# Mutating a nanobody against a Lacticaseibacillus PTS EIIA protein

The starting design was a 116-residue nanobody (VHH) modelled against a PTS EIIA type-2 domain-containing protein from Lacticaseibacillus, of which the sequence below may be one domain. All structures and binding outcomes described here were computed, and none was measured.

Target: MFALLKKQVLVNVELKDPSELTAIAKVASFAGEKLDLASQTLRSGFLASEASGARIVSGHIALTHASSPDVKKVEVVIVNFDAAIAWGENAQVDTVVGVIVPESADTDAAMQAVLGKLESWKA

Starting nanobody: EVQLVESGGGLVQAGGSLRLSCAASGSIESIDAIGWYRQAPGKQRVVVASITNGGSTVYSNSVKGRFTISRDNAKNTVYLQMNSLKPEDTAVYYCWLFDEDDREYWGQGTQVTVSS

A model of the two together, with the target as the first chain:
């Protein structure tokens, strides 16, 4: 069975006070709007993901995840910022990919599927 | 509208303990989440721990089992109990919070130095 991943994309985002924390909040807010989810729950989940270790893709993309009981399938949001954001101990990113995973799904499998799709989603 | 003041930092030998406090003032009844980031020399701020209004906690892997976040709602204060400190825990520790309107507030930071 092949699941088709869908993505929601927001580009050219300006953060007033750019940081990992403010970028997480923006990603959670965007995902909450698009997917009709509680943004505060997503923000906590993304922060927990970063607490377990930052995941940097292609040197400039942060990949983060949150579990939600309110999604039936893996949902993906991509937020591109207009400036570099310090992420984790040593990275600078301009893009954050938020992966929202159903509580029943395998998070590692979902993250690997999204990694594969990021290669295909490159402009 | 919200001010955060950290205290409790200092110099401690490896294996020792410190307790950080973050006192919040202003319109804090609507605090959504509050926590700690730290910034080691030459590095960027990284998450340490957080606690939500509902009491759910998050810890970075590097501090699990050694650090405990807690809150005292009567005093509008969040604590970070740091046990079994290592030189790698040396950093400026920043308290942060989100309010109900997704506004982020940061304290000015408190230095923790762990000597070997």
């Amino acid at each position: 069975m092949f699941a088709l991943l869908k993505k929601q994309v927001l580009v050219n985002v300006e953060l007033k006070d750019p940081s990992e924390l403010t970028a997480i909040a923006k990603v959670a807010s965007f995902a909450g709007e698009k997917l009709d989810l509680a943004s505060q729950t997503l923000r906590s989940g993304f922060l927990a993901s970063e607490a377990s270790g930052a995941r940097i893709v292609s040197g400039h993309i942060a990949l983060t995840h949150a579990s939600s009981p309110d999604v039936k399938k893996v949902e993906v949001v991509i937020v591109n910022f207009d400036a570099a954001i310090a992420w984790g101990e040593n990275a600078q990113v301009d893009t954050v990919v938020g992966v929202i995973v159903p509580e029943s799904a395998d998070t590692d499998a979902a993250m690997q599927a999204v990694l594969g799709k990021l290669e295909s989603w490159k402009a | 509208e919200v001010q955060l003041v950290e205290s409790g930092g200092g110099l401690v030998q490896a294996g020792g303990s410190l307790r950080l406090s973050c006192a919040a003032s202003g319109s804090i009844e609507s605090i959504d989440a509050i926590g700690w980031y730290r910034q080691a020399p030459g590095k960027q701020r990284v998450v340490v721990a957080s606690i939500t209004n509902g009491g759910s906690t998050v810890y970075s892997n590097s501090v699990k089992g050694r650090f405990t976040i807690s809150r005292d709602n009567a005093k509008n204060t969040v604590y970070l109990q740091m046990n079994s400190l290592k030189p790698e825990d040396t950093a400026v520790y920043y308290c942060w919070l989100f309010d109900e309107d997704d506004r982020e507030y940061w304290g000015q930071g408190t230095q923790v130095t762990v000597s070997s």

Residues are numbered sequentially along each chain, without an antibody numbering scheme.

The nanobody sat against a largely helical surface, using its framework as well as its CDRs. Its Y37, W96, F98 and W106 gathered around target L21, while its Y37, V47 and W96 covered target L47. Binder V58, S60 and N61 lay along target A48, A51 and S52. Binder D32 and D102 formed salt bridges with target R43, and framework Q44 hydrogen-bonded to the backbone around target E89. This design was the first parent, and a variant took over as parent only if it was predicted to be better.

## 1. S30G

With S30G in CDR1, the nanobody was predicted to bind worse, so the parent was kept. S30 had no consistent contact with the target, yet the variant could not be placed with confidence. The contacts did not explain this, although glycine may have made the loop more flexible.

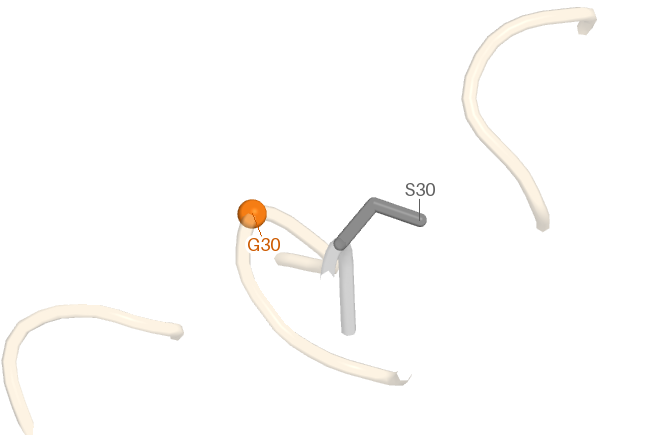
S30G, with no target residue near enough to draw; in the close-ups, the old side chain is gray, the new one orange and target residues blue. These views use one predicted model apiece and draw its polar contacts as dashes; the text follows the consensus of the predictions, so the two can differ.

## 2. F98E

The CDR3 mutation F98E underperformed badly in silico and was dropped. The phenyl ring had rested against target L21, A25 and R43, and with glutamate no reliable complex emerged. An acid might have paired with the arginine, but placing a charge beside the leucine and alanine probably cost more than such a pairing could return.

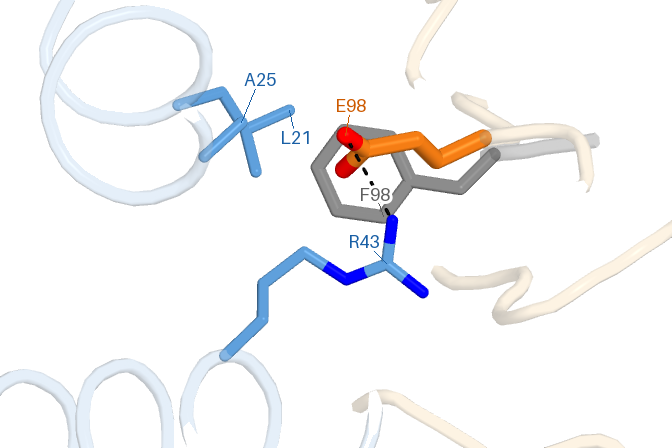
F98E with target L21, A25 and R43.

## 3. D32N/F98R

D32N/F98R was expected to be a much weaker binder, and neither mutation was kept. The variant had no well-defined binding mode. The CDR1 mutation removed the charge that had paired with target R43, while the CDR3 mutation replaced a hydrophobic ring with a positive charge near that same arginine. Either could have contributed.

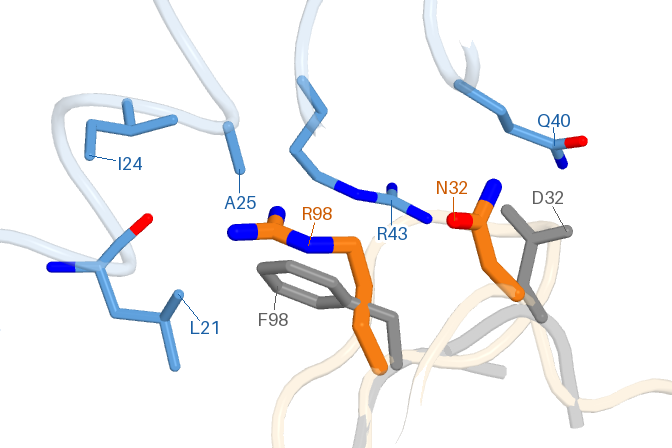
D32N/F98R laid onto the parent's pose, with target L21, I24, A25, Q40 and R43.

## 4. V58W

V58W, in CDR2, was far inferior by the score and was discarded. Valine had packed against target A48, whereas the tryptophan variant found no dependable position on the target. A plausible reading was that the indole was too bulky for a spot so close to the helix.

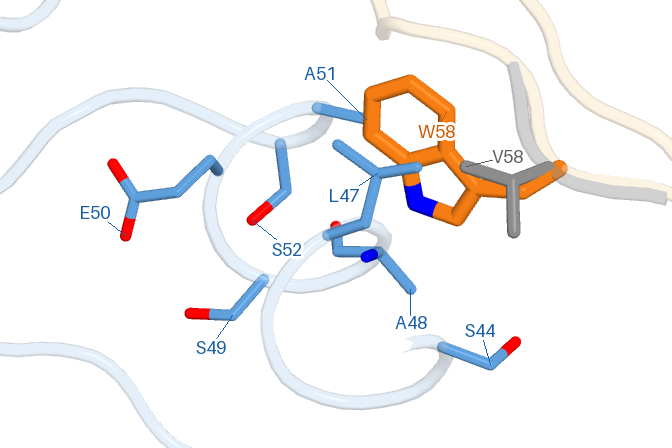
V58W superimposed on the parent's pose, with target S44, L47, A48, A51 and their neighbours.

## 5. A33D

A33D, in CDR1, was expected to enhance affinity greatly, and the variant became the parent. Alanine had made no lasting contact, but aspartate formed a salt bridge with target R43. The gain probably came from giving an idle position a short polar side chain that complemented the nearby positive charge.

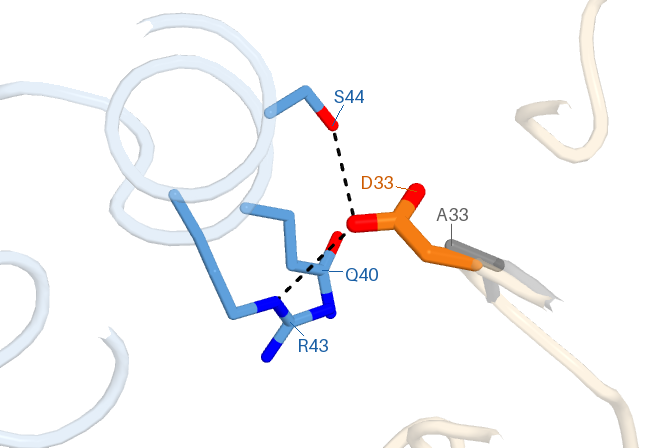
A33D with target Q40, R43 and S44.

## 6. W96M

The CDR3 variant W96M was predicted to bind far worse, leaving the parent unchanged. Tryptophan had spanned target L21 and L47, and without it the placement of the nanobody became uncertain. Methionine is also hydrophobic, but its thin, flexible chain presumably could not cover both leucines as the broad ring had.

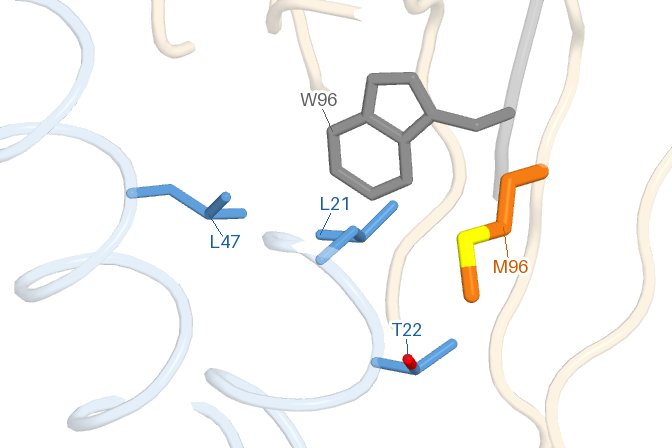
W96M with target L21, T22 and L47.

## 7. F98L

F98L outperformed the parent in silico and was carried forward alongside A33D. Leucine still packed against target L21 and R43 but no longer reached target A25. Elsewhere, binder Y37 and V47 lost their packing on target L47.

These losses did not explain an improvement. Read with step 2, the result suggested that hydrophobic character mattered more here than an aromatic ring.

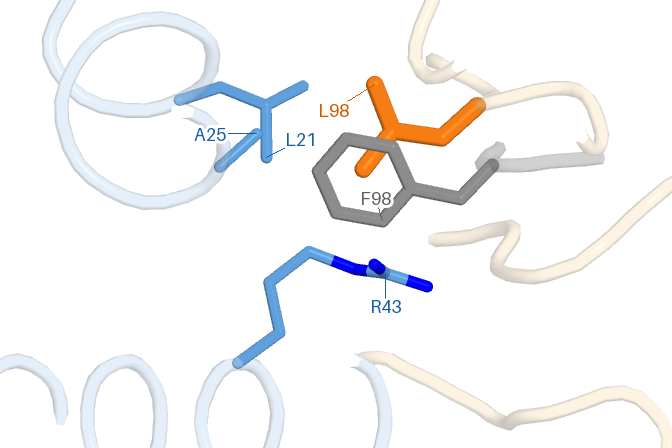
F98L with target L21, A25 and R43.

## 8. T52S

T52S, in CDR2, was expected to reduce affinity and was not retained. Threonine had packed against target Q40, while serine only grazed target S44. Both side chains carry a hydroxyl, so the missing methyl group and the packing it supplied were the likely cause.

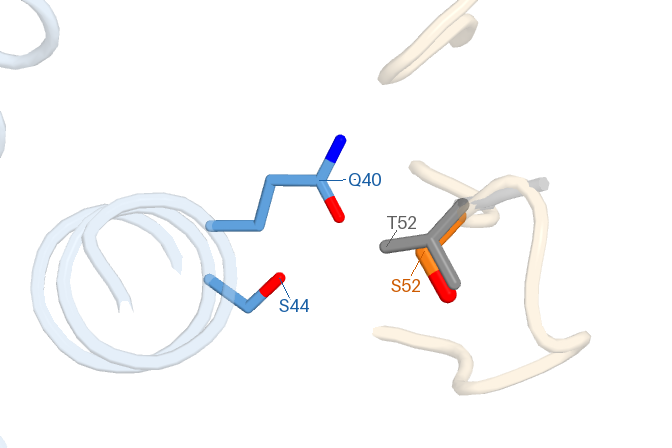
T52S with target Q40 and S44.

## 9. D33T/D102N

D33T/D102N was predicted to bind about as well as the parent, which stayed in place. D33 had formed a hydrogen bond with target Q40 and a salt bridge with target R43, whereas T33 made no persistent contact. In CDR3, N102 still packed on target A25 and replaced its salt bridge to target R43 with a hydrogen bond. Binder L98 gained packing on target A25, and binder V47 lost it on target E50.

The even result was surprising after step 5, and the contacts did not fully account for it. Salt bridges to the arginine were apparently dispensable in this combination.

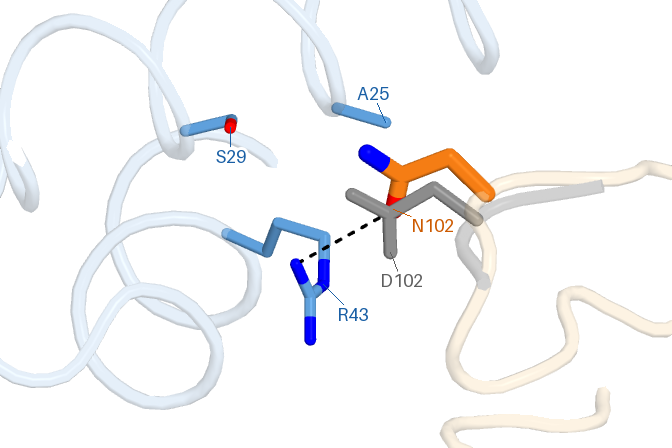
D102N with target A25, S29 and R43.

## 10. S56T/E104L

S56T/E104L was superior by the score, and both mutations entered the parent. In CDR2, position 56 went from no regular contact to a faint one with target S44. In CDR3, E104 had hydrogen-bonded to target S19 and packed on target T22, but it sat near the like charge of target D17. L104 gave up the hydrogen bond and packed on both L21 and T22 of the target.

Binder Y37 gained packing on target L21 as binder L98 lost it, and binder V47 shifted from target E50 to target L47. Trading repulsion for hydrophobic contact at 104 seemed the likeliest explanation, but the step did not separate the mutations.

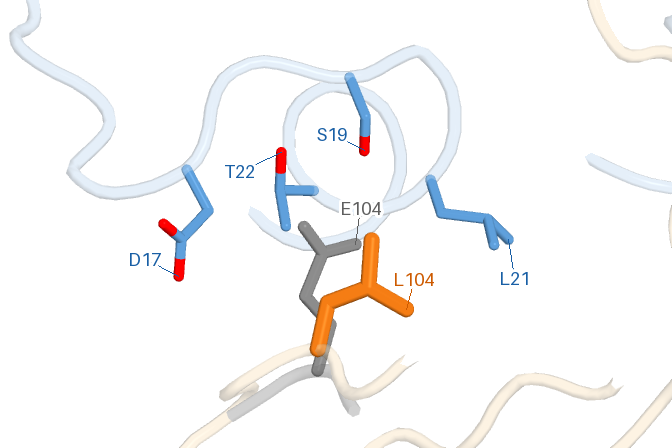
E104L with target D17, S19, L21 and T22.

## 11. D33Y/T52L

In silico, D33Y/T52L roughly matched the parent and was not adopted. Y33 lost the salt bridge but packed against target R43 and L47, and it hydrogen-bonded to target S44 and the backbone of target Q40. L52 packed on target S44 and L47 in place of target Q40.

Binder N61 gained a hydrogen bond to the backbone of target S52. Against that, binder D32 lost its bond to target Q40, and binder K43 and Q44 gave up contacts with target E89. The gains and losses appeared to cancel.

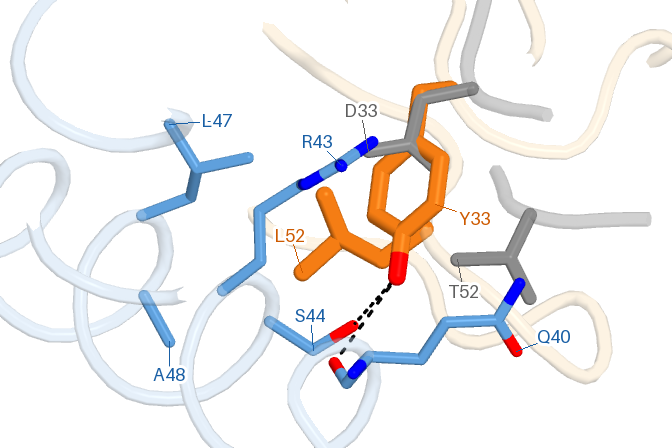
D33Y/T52L with target Q40, R43, S44, L47 and A48.

## 12. V58F

V58F was expected to reduce affinity sharply and was rejected. In this parent, valine packed on target L47 and A48, but phenylalanine reached only the alanine. Binder D33 moved its contacts toward target S44 and L47, and binder N61 gained a bond to the backbone of target S52. Meanwhile, hydrogen bonds from binder D32 and D33 to target Q40, and from binder Y37 to target E20, disappeared. Accommodating the ring seemed to disturb the wider interface.

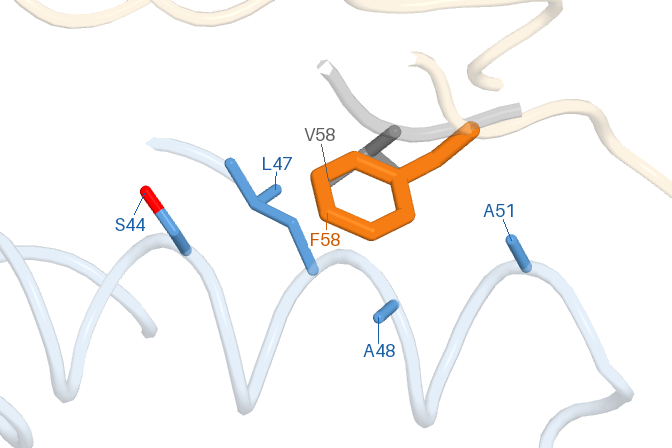
V58F with target S44, L47, A48 and A51.

## 13. D33T/V58F

D33T/V58F was predicted to bind much worse, so the parent stood. No trustworthy arrangement of the complex remained once D33, which engaged target Q40 and R43, and V58, which lay on target L47 and A48, were replaced. V58F alone had already caused a large predicted loss, making it the more likely source.

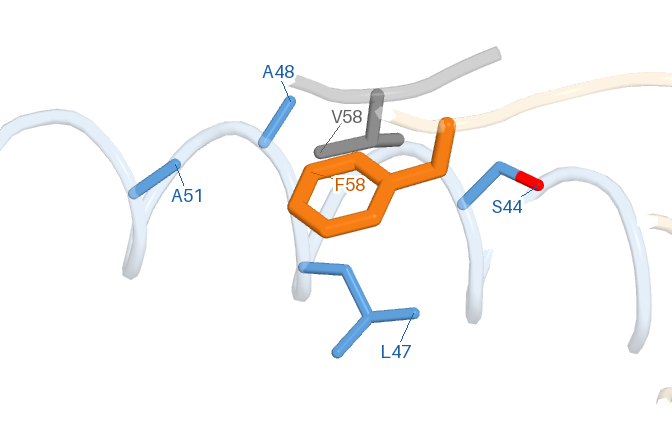
V58F in the double mutant, with target S44, L47, A48 and A51.

## 14. S50Y/V58D

The CDR2 pair S50Y/V58D underperformed by a wide margin in silico and was set aside. S50 had only brushed target L47, whereas Y50 packed on target L47, A48 and A51 and hydrogen-bonded to the backbone there. D58 lost valine's packing and scarcely reached target A48.

Binder D33 and L98 picked up contacts, but the hydrogen bonds to target Q40 and E20 lost in step 12 were lost again. A carboxylate facing a nonpolar patch, crowding by tyrosine, or both could have been responsible.

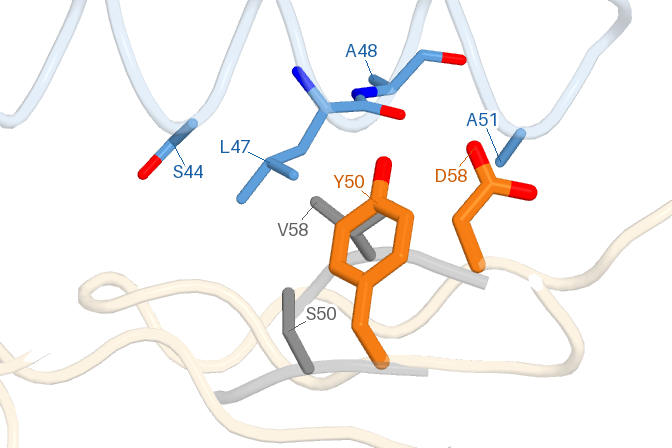
S50Y/V58D with target S44, L47, A48 and A51.

## 15. V58M

By the score, V58M was far inferior, and valine was retained. Methionine preserved the packing on target L47 and A48 and extended it to target A51, while binder K43 gained a salt bridge with target E89. The contacts therefore offered no explanation. Valine's compact, branched shape may have mattered more than added reach.

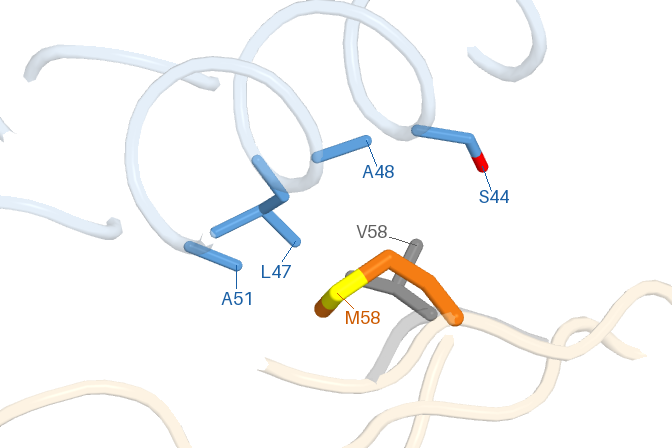
V58M with target S44, L47, A48 and A51.

## 16. D32N/D102L

D32N/D102L was expected to be a stronger binder and replaced the parent. By now, D32 engaged the target only through its own backbone, in a hydrogen bond to target Q40 that N32 preserved. L102 lost the packing on target A25 and the salt bridge with target R43, making only glancing contact with target A25, S29 and R43.

No new interaction accounted for the gain. Removing acids near binder D33 may have eased charge crowding or the cost of shedding water, but neither mutation was tested alone.

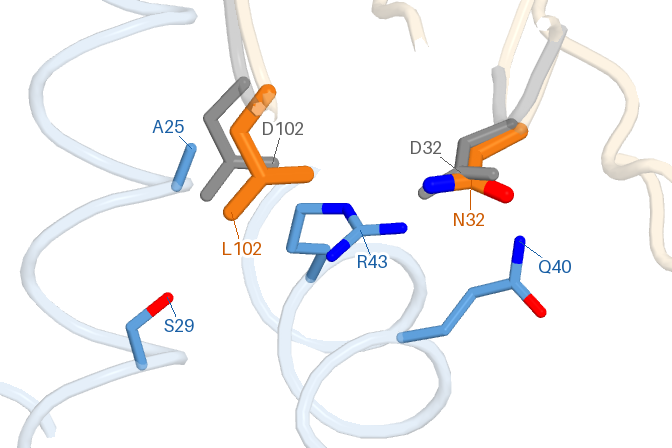
D32N/D102L with target A25, S29, Q40 and R43.

## 17. D33Q

The D33Q variant was predicted to bind worse, and aspartate stayed. Glutamine offered a hydrogen bond to target R43 in place of the salt bridge and the bond to target Q40. Binder N32 gained hydrogen bonds to both of those residues, and binder V58 gained packing on target S44, without making up the difference. With positions 32 and 102 now neutral, the charge at 33 may have mattered more than in steps 9 and 11.

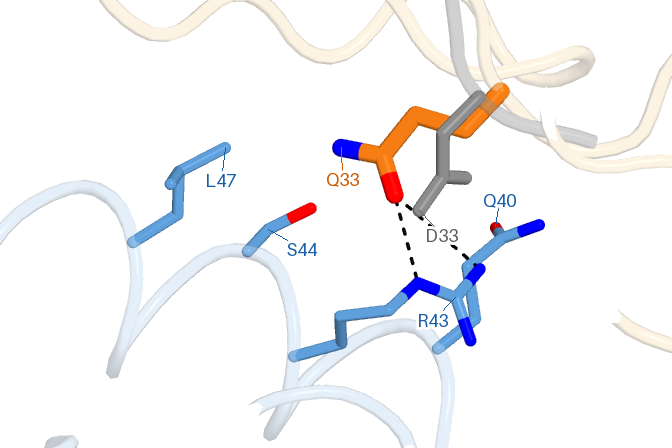
D33Q with target Q40, R43, S44 and L47.

## 18. L102D/L104E

L102D/L104E, which restored two starting residues in CDR3, underperformed in silico and was not carried forward. D102 recovered its packing on target A25 and its salt bridge with target R43. E104 regained the hydrogen bond to target S19 but lost contact with target L21, as did binder Y37, although binder L98 returned to it. The restored polar contacts were apparently worth less than the pair of leucines, in line with steps 10 and 16.

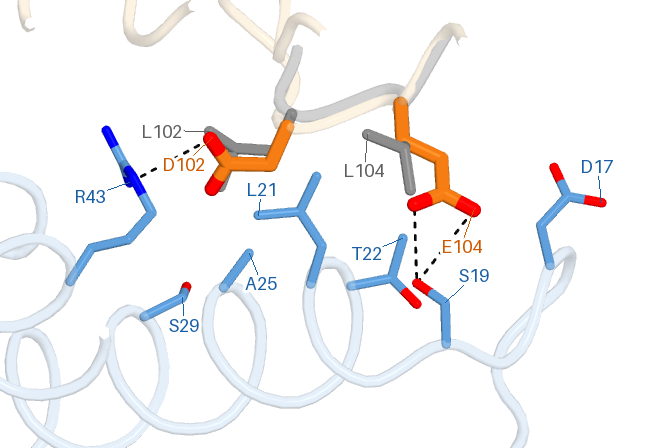
L102D/L104E with target D17, S19, L21, T22, A25, S29 and R43.

## 19. V58H/L98R

V58H/L98R was expected to be a far weaker binder, and the parent was kept. The variant did not settle into a credible complex. Histidine replaced the valine lying on target L47 and A48, and arginine replaced a leucine that lightly touched target R43. Extra bulk at 58 and charge repulsion at 98 were both plausible causes.

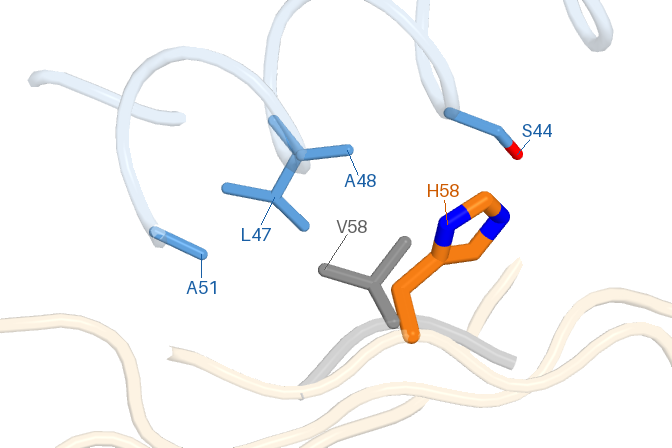
V58H, with the variant overlaid on the parent's pose, beside target S44, L47, A48 and A51.

## The final design

The best design was the parent established in step 16, D32N/A33D/S56T/F98L/D102L/E104L. It was predicted to bind far better than the starting nanobody, and its interface was modelled with confidence.

Final nanobody: EVQLVESGGGLVQAGGSLRLSCAASGSIESINDIGWYRQAPGKQRVVVASITNGGTTVYSNSVKGRFTISRDNAKNTVYLQMNSLKPEDTAVYYCWLLDEDLRLYWGQGTQVTVSS

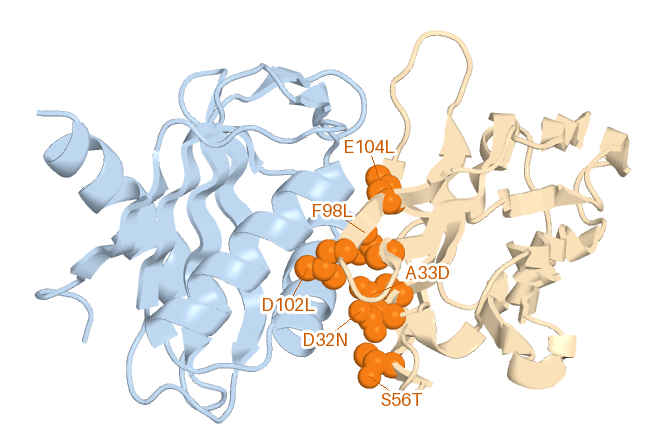
The whole final complex, with the target pale blue, the binder pale orange and side chains that differ from the start as orange spheres.

## What the predictions favored

The predictions favored hydrophobic cover for target L21 and L47, supplied by binder Y37, V47, V58, W96, L104 and W106. Around this core, binder Q44 held the backbone near target E89 and binder N61 held that of target A51, though neither was tested by mutation.

At the polar edge, a short acid at binder position 33, facing target Q40 and R43, gave the only large predicted gain in a single step. Glutamine was inferior there, while threonine and tyrosine broke even in double mutants. Threonine was preferred to serine at binder position 52. In CDR3, leucine was favored over phenylalanine at 98, and leucines at 102 and 104 were jointly favored over acids, one of which had sat near target D17.

The predictions argued against glycine at binder position 30, methionine in place of the broad ring at 96, and a charged side chain at 98. Most consistently, they favored a small, branched hydrophobic residue at 58: every variant that replaced this valine was predicted to bind far worse, even when it added contacts.